A nanobody against citrate lyase holo-[acyl-carrier protein] synthase

The starting design was a nanobody set against helices and adjoining loops of citrate lyase holo-[acyl-carrier protein] synthase from Fretibacterium sp. OH1220_COT-178. All structures and outcomes here were computed, and none was confirmed by experiment.

Target sequence: MALHIGPDEVGGDVGTQGLRRHPFRFSRNVPMANTMREILEAREARWLRRLELSRRGTVLTVTLNVPGPDKTAPHWVNAHRRLCAILECGLRPFGLRYRERNVAADGAEAHFVLGTDALKAKEIAVRFEEEHPAGRLVDADVMDASGRPVGRDVLGLPPRRCLCCGRPARDCAVLRAHPLEEVLARAEAILDVVWEGAGGGERRDG

Starting nanobody: EVQLVESGGGLVQAGGSLRLSCVASGITVSRHLMAWYRQPPGNERDWVATIFGSTIGYADSVKGRFTVSRDNAKNTLYLQMNSLEPEDTATYYCWDAFKDIWGQGTLVTVSS

Structure prediction before any mutation:
Amino acid sequence: MALHIGPDEVGGDVGTQGLRRHPFRFSRNVPMANTMREILEAREARWLRRLELSRRGTVLTVTLNVPGPDKTAPHWVNAHRRLCAILECGLRPFGLRYRERNVAADGAEAHFVLGTDALKAKEIAVRFEEEHPAGRLVDADVMDASGRPVGRDVLGLPPRRCLCCGRPARDCAVLRAHPLEEVLARAEAILDVVWEGAGGGERRDG
Amino acid sequence: EVQLVESGGGLVQAGGSLRLSCVASGITVSRHLMAWYRQPPGNERDWVATIFGSTIGYADSVKGRFTVSRDNAKNTLYLQMNSLEPEDTATYYCWDAFKDIWGQGTLVTVSS
């Protein structure tokens, strides 16, 4: 049963609230259905980790835009792992210095520290989001070495689009323009392409 | 089926040039993260170059000598290799990262 606890559904700029001068908190690993509080704490922890890592270079942070509160279901976590492995191979030429992957209340996340400048990193991030068949589910956020986020607007690009329509994704989430079931069904259909061509041993659910 | 077919390898004298081709079917090379790798005899595959959209990166050992390009109309990726050295002797592979598919490779032998 999907529990819709909070307002955040699809894509976008989740790090803006993390820019405030709040007391730092450790990220918590929550194994089952997560409260909105726990999800927001995980987002704050992610933001703080991005800031910490940015002292070492440009940070590319990869999450999946998982609709609803069940952000840690195995098929989402496993898809994130596979997409990050693909992206990591493509990042090697651009000075990959460090990587880590974690699963928290807001789902799986990966951080890549790059030697390339933030604009180049954002170009790569956006192209991956746009060109990979599952890229619409990918949120590849860039923070520069000064701890500043670099959005699509820096490249002169429009904001991310809704999975269900052509409006900006944030606008659809705020208006609750689509029922959660519709958004989830769309996201699940897109996710299935991650497993096309997987020949070896990786499974959607394993 | 996705298929990558390399060609253009052969024997060349040191200082010479070759252009390798990778013809793709079942994918659109301009939309995928593509790379060239090479495997010297008895060694592991080494990264040579990556192309993704307008973003291109090269291994230090080939910078300034090798150039990646593509022809979207022919769905073909190229590796122009200039100022070849005996150390460039290897089987060269193209790779589609999105599908994790390799070509069969094309052998380049650079004689002194």

Numbering runs sequentially along each chain, without an antibody scheme. In CDR1, the binder's Arg31 formed a salt bridge with target Glu131, and Leu33 lay on Gly90. Framework Trp47 and CDR2's Thr50 rested on target Pro93, Phe52 on Arg127 and Phe128, and Thr55 on Phe94 and Ile124. In CDR3, Trp95 met target Cys89, while Phe98 touched Ile86, Phe128, Glu131 and His132. Each variant was built on the best design so far, called the reference, and compared with it.

1. F52M probably impaired binding, by the prediction. The flexible methionine kept target Arg127 and reached Phe94, Glu123 and Ile124, but left Phe128, and the pose shifted. A flat ring may have suited this surface better. Phe52 stayed.

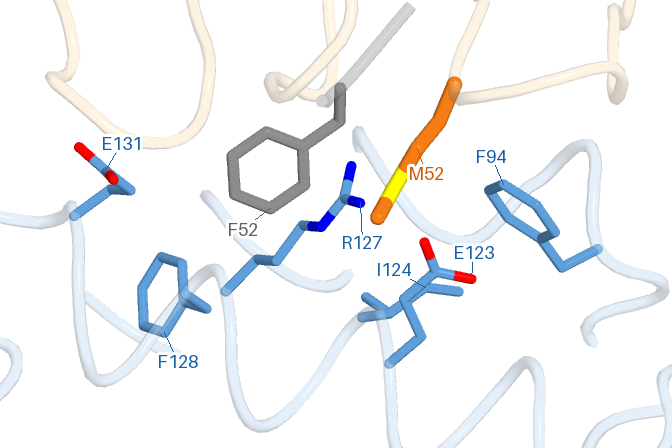
F52M near target Phe94, Ile124, Arg127 and Phe128, with the old side chain gray, the new one orange and target residues blue. Only one of the repeated predictions is pictured each time, with dashes for its possible hydrogen bonds; the text counts only contacts that most of the models share.

2. Following T50R, the target was predicted to be bound far worse than by the reference. Threonine had sat against target Pro93, and the variant had no reliable pose. A long, charged side chain plausibly did not fit there, and it was dropped.

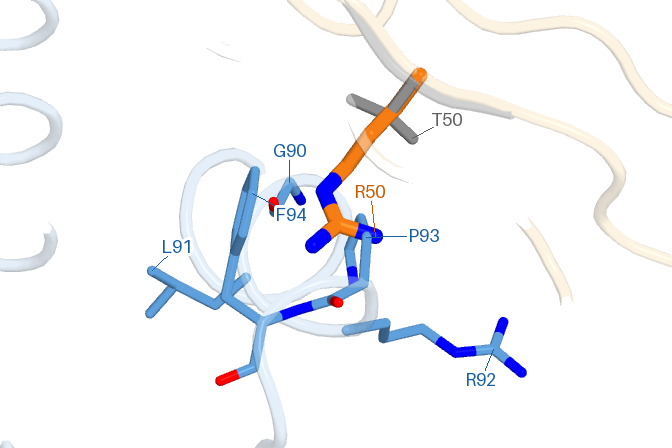
T50R laid onto the earlier design's pose, beside target Arg92, Pro93 and Phe94.

3. With G57K/D100N, the modelled binder appeared to bind more tightly. Gly57 had only grazed target Pro93 and Phe94, whereas lysine, with its long hydrocarbon stem, lay against both. Asp100 had lacked a steady partner, and neutral asparagine reached target Ile86. The pose shifted, bringing binder Arg31 into a salt bridge with Glu130, though also near the like-charged Arg127, and binder His32 into a hydrogen bond with Glu131. Neither mutation could be credited alone, and the pair became the reference.

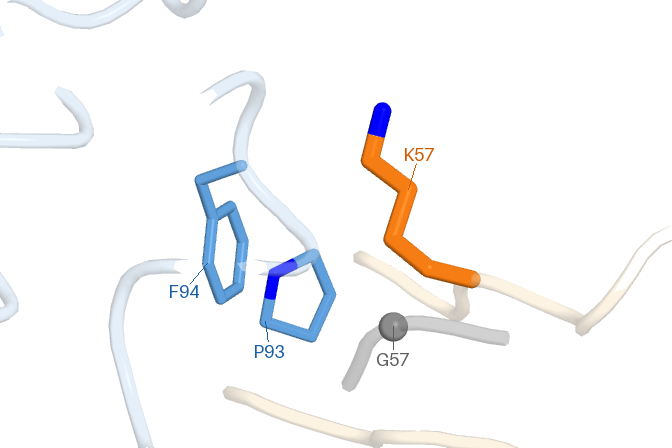
G57K beside target Pro93 and Phe94.

4. S30E/L33I was predicted to improve binding greatly. Neither serine nor glutamate at position 30 held a steady contact, and Ile33 touched target Gly90, Phe94 and Ile124 just as leucine had. Elsewhere, binder Arg31 settled against Arg127, and Lys99 traded a hydrogen bond to the Glu131 backbone for contact with Pro133. These changes did not readily explain so large a gain. Both mutations were carried forward.

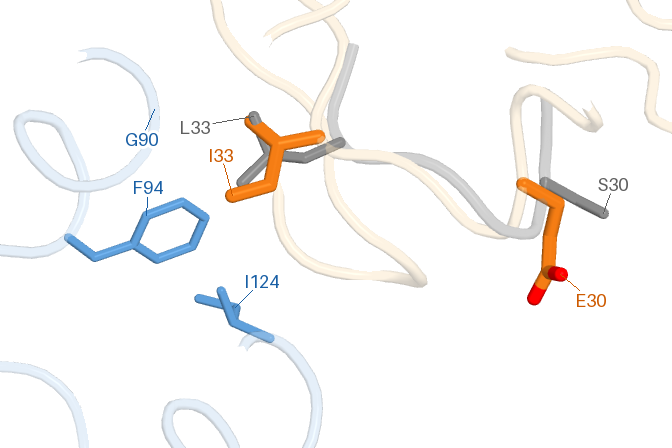
S30E/L33I with target Gly90, Phe94 and Ile124.

5. Following T55Y, predicted binding was weaker than the reference's. Threonine had hydrogen-bonded to target Lys120. Tyrosine instead bonded to the Pro93 backbone and leaned on Phe94, which apparently did not repay the loss. Thr55 was retained.

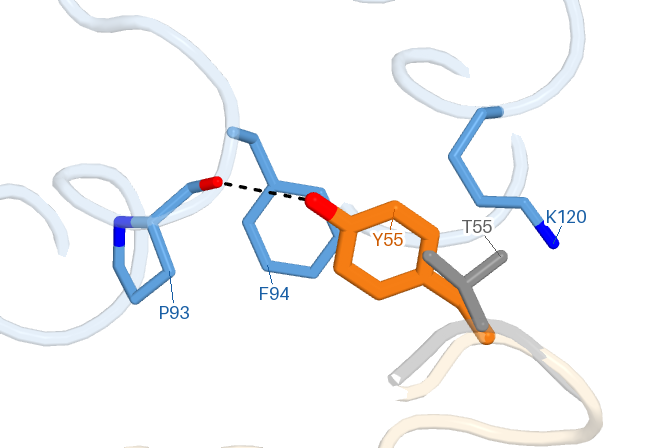
T55Y among target Pro93, Phe94 and Lys120.

6. With I33T, the binder appeared far weaker in the prediction. Isoleucine had covered target Gly90, Phe94 and Ile124, and with threonine no dependable pose emerged. Threonine branches the same way but is smaller and polar, probably a poor match for this greasy patch. Ile33 stayed.

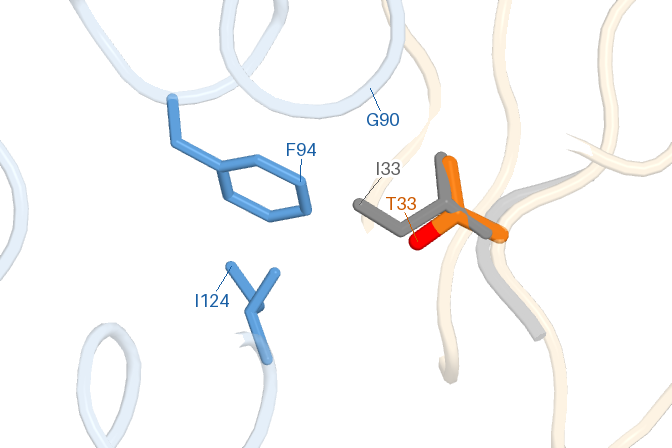
I33T with target Gly90, Phe94 and Ile124.

7. F52Y probably impaired binding, as modelled. Phenylalanine had lain against target Phe94, Lys120, Glu123, Ile124 and Arg127. Tyrosine kept the same neighbors but now met Glu123 and Arg127 through hydrogen bonds. Meanwhile, binder Arg31 lost its salt bridge to Glu131 and His32 its hydrogen bond, so accommodating the hydroxyl may have cost CDR1 its grip. The reference stood.

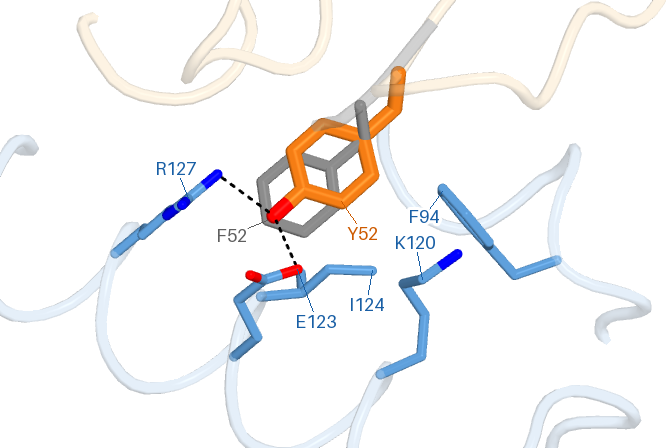
F52Y among target Phe94, Lys120, Glu123, Ile124 and Arg127.

8. Following F52H, the target was expected to be bound much less well. Phenylalanine's broad contact gave way to an uncertain pose. The smaller, polar ring presumably could not replace a hydrophobic one against target Phe94 and Ile124, and it was discarded.

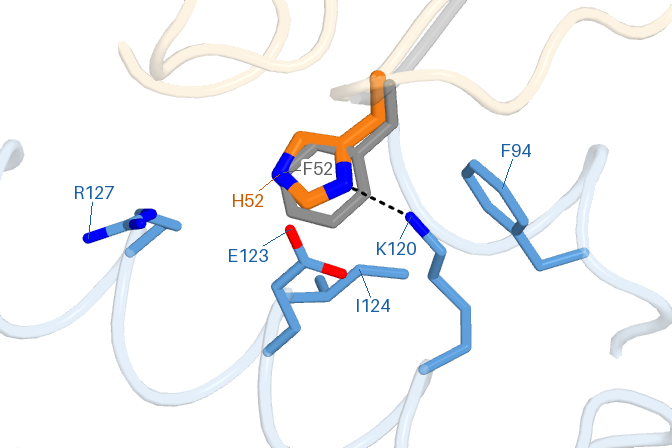
F52H with target Phe94, Lys120, Glu123, Ile124 and Arg127.

9. With R31K/F52Y, the modelled binder appeared to bind far less tightly. Arginine had bridged to target Glu130 and Glu131, but lysine, despite its charge, only rested on Arg127. Tyr52 hydrogen-bonded to Glu123, and the pose shifted. The drop exceeded that of F52Y alone, suggesting that arginine's reach and broad charged tip mattered. Neither mutation was kept.

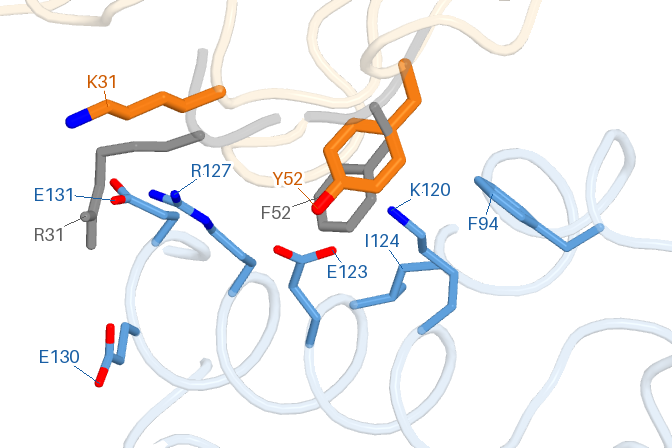
R31K/F52Y with target Glu123, Arg127, Glu130 and Glu131.

10. R31Q/F52Y was predicted to impair binding severely. Neutral glutamine likewise touched only target Arg127, and Tyr52 again bonded to Glu123. Removing the like charge beside Arg127 apparently did not offset the missing salt bridges. The reference was unchanged.

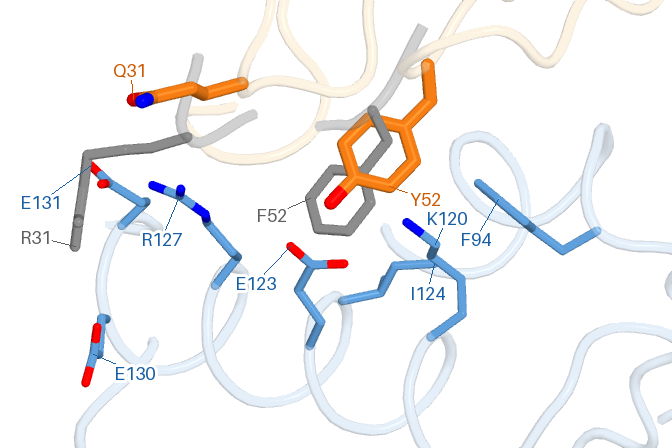
R31Q/F52Y with target Glu123, Arg127, Glu130 and Glu131.

11. Following A97Q/K99F, computed binding fell far below the reference's. Alanine had just brushed target Ile86 and Gly90. Glutamine pressed on Gly90, while Phe99 met Pro133 as lysine had. Binder Trp95 lost Gly90, and Ile33 and Thr50 lost Phe94. Crowding at 97 or lost charge at 99 could have been responsible, and both mutations were dropped.

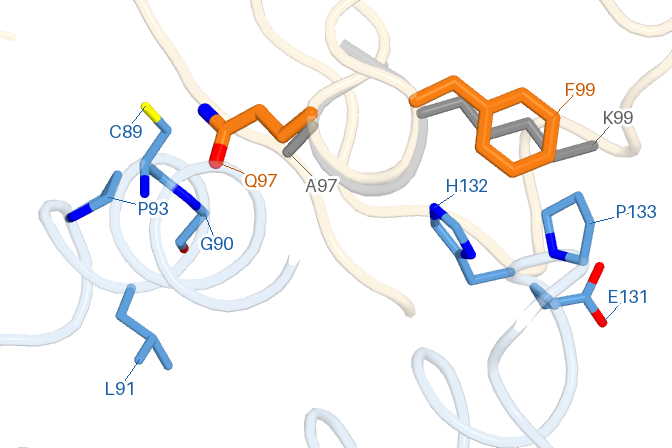
A97Q/K99F near target Gly90, His132 and Pro133.

12. With F52Y/F98Y, the binder appeared to hold far less tightly in the model. Tyr52 retained only target Phe94 and Ile124. Phe98 had lain on Ile124, Arg127 and Phe128, and tyrosine there exchanged Ile124 for Glu131. The pose shifted, and binder Arg31 lost its Glu131 salt bridge. The second hydroxyl seemed to compound the first, so both phenylalanines stayed.

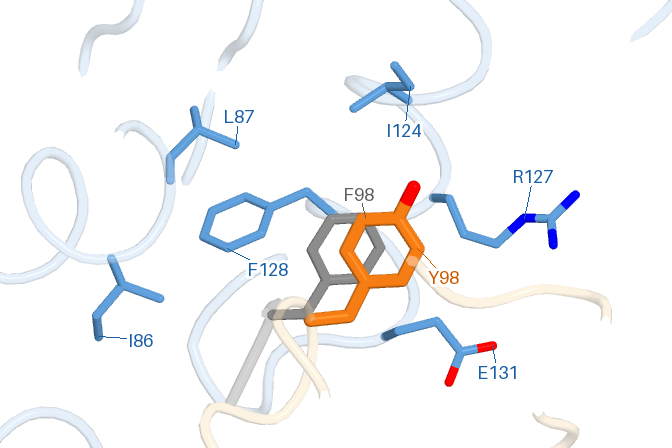
F98Y, from the F52Y/F98Y variant, with target Ile124, Arg127, Phe128 and Glu131.

13. T50W/K99I probably impaired binding, according to the model. Threonine had touched target Pro93 and Phe94, but tryptophan kept only Pro93, and Ile99 met His132 instead of Pro133. Binder Trp47 lost Pro93 and Trp95 lost Gly90, perhaps displaced by the bulky ring, although the mutations were not separated. Neither was adopted.

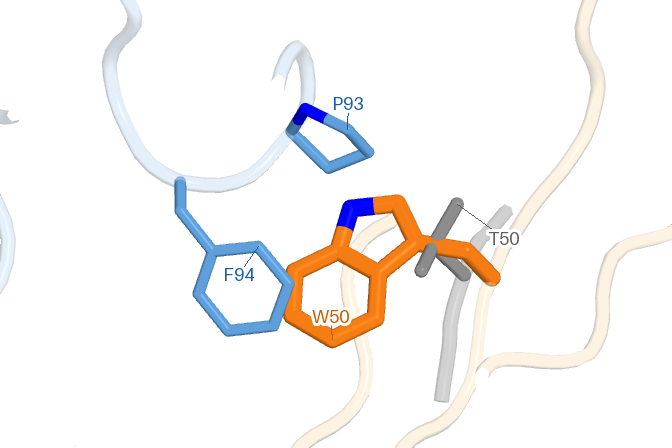
T50W, from the T50W/K99I variant, beside target Pro93 and Phe94.

14. Following I33L, the target was predicted to be bound worse than by the reference. Both isomers touched target Gly90, Phe94 and Ile124, so the contacts offered no explanation, though isoleucine's branching may have fitted more snugly. This reversal suggested that L33I had supplied at least part of the gain in variant 4. Ile33 remained.

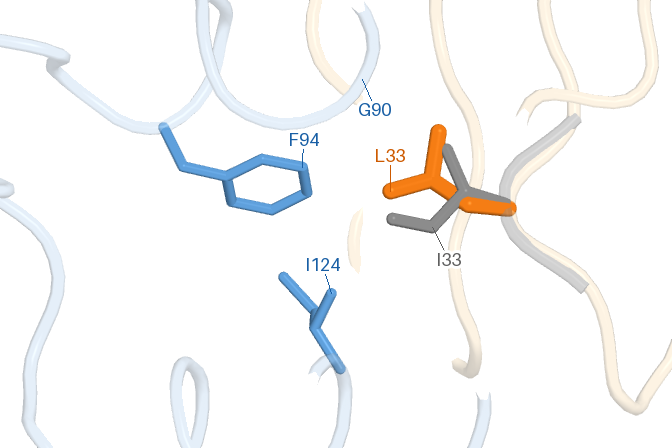
I33L with target Gly90, Phe94 and Ile124, the old binder laid onto the new pose.

15. With T50N/K57R, the binder appeared to bind much more weakly in the prediction. Thr50 had rested on target Pro93 and Phe94, and Lys57 on Pro93, but the variant found no convincing pose. Either mutation could have been the cause, though every replacement of Thr50 had accompanied a decline. The reference stood.

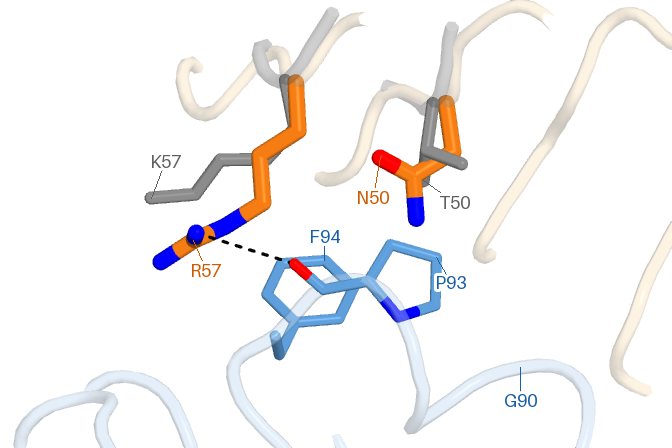
T50N/K57R near target Gly90, Pro93 and Phe94.

16. F98Y was predicted to impair binding heavily. The ring still lay on target Arg127 and Phe128, but its packing against Ile124 became a hydrogen bond to that residue's backbone. This largely nonpolar site seemed to tolerate a hydroxyl poorly, even with a partner available. Phe98 was kept.

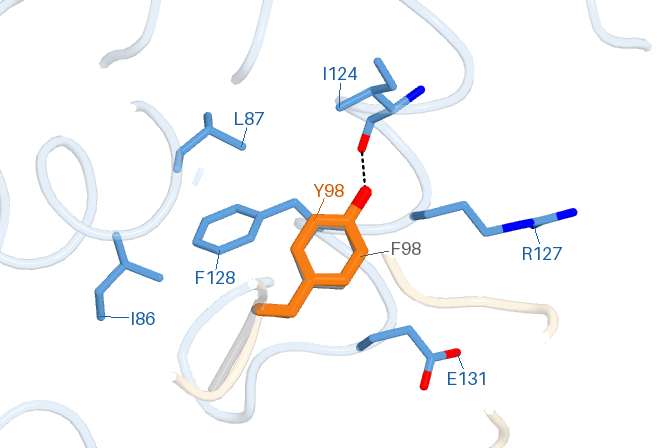
F98Y with target Ile124, Arg127 and Phe128, the old binder laid onto the new pose.

17. Following K99R, the target was predicted to be bound better than by the reference. Lysine had touched target Pro133, and arginine covered His132 as well. Its flat guanidinium group may have offered this loop more surface while preserving the positive charge. This variant became the reference.

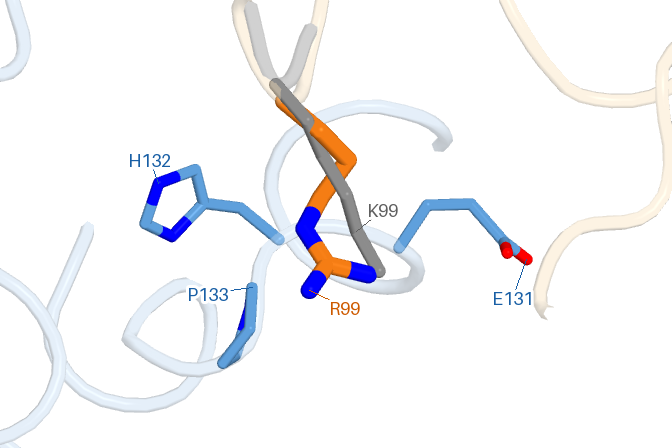
K99R beside target Glu131, His132 and Pro133.

18. With H32R/I33L, the modelled binder appeared to bind less tightly. Histidine had hydrogen-bonded to target Glu131. Arginine formed a salt bridge with it and bonded to its backbone, while Leu33 kept isoleucine's partners. Since I33L alone had already been unfavorable, Arg32 could not be blamed, but it did not rescue the variant. Neither mutation was retained.

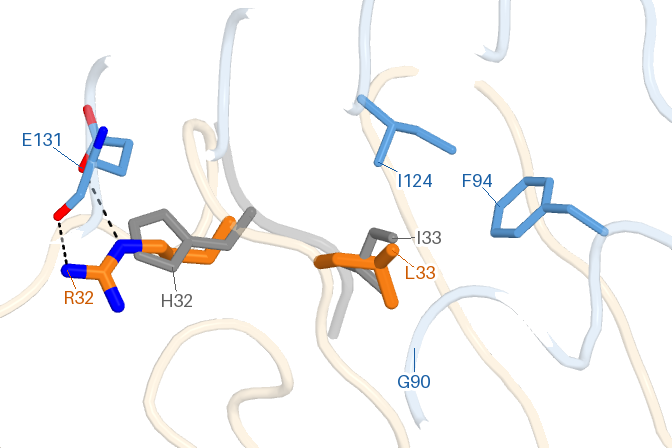
H32R/I33L with target Gly90, Phe94, Ile124 and Glu131.

The best design was variant 17, carrying S30E/L33I/G57K/K99R/D100N. It was predicted to bind far better than the starting nanobody, with a confidently modelled interface.

Final nanobody: EVQLVESGGGLVQAGGSLRLSCVASGITVERHIMAWYRQPPGNERDWVATIFGSTIKYADSVKGRFTVSRDNAKNTLYLQMNSLEPEDTATYYCWDAFRNIWGQGTLVTVSS

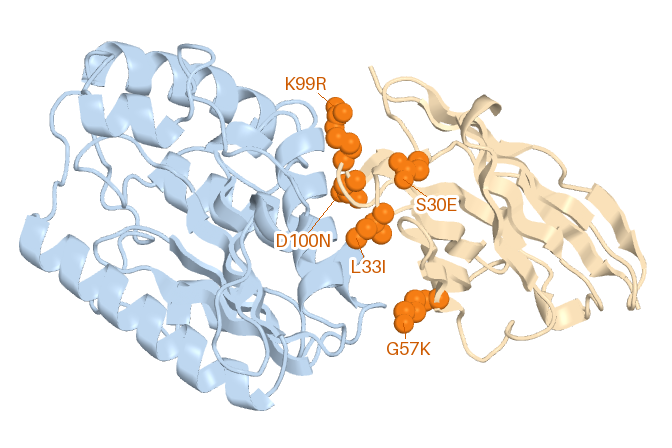
The final complex, with the target pale blue, the binder pale orange and side chains that differ from the start as orange spheres.

What the predictions favored for this target was a hydrophobic center with polar edges. The center needed the binder's Ile33 on target Gly90, Phe94 and Ile124, Phe52 along the helix from Lys120 to Arg127, and Phe98 on Ile124, Arg127 and Phe128. Small Thr50 sat on target Pro93 with Trp47 and Lys57, while Trp95 covered Cys89 and Gly90, and Asn100 touched Ile86. At the edges, the predictions favored binder Arg31 for target Glu130 and Glu131, with His32 alongside, Thr55 for Lys120, and Arg99 for His132 and Pro133.

They disfavored polar groups at binder positions 33, 52 and 98, even when new hydrogen bonds formed, and also leucine at 33 and methionine at 52. Larger side chains at 50 and 55 fared poorly, as did variants that gave up Arg31.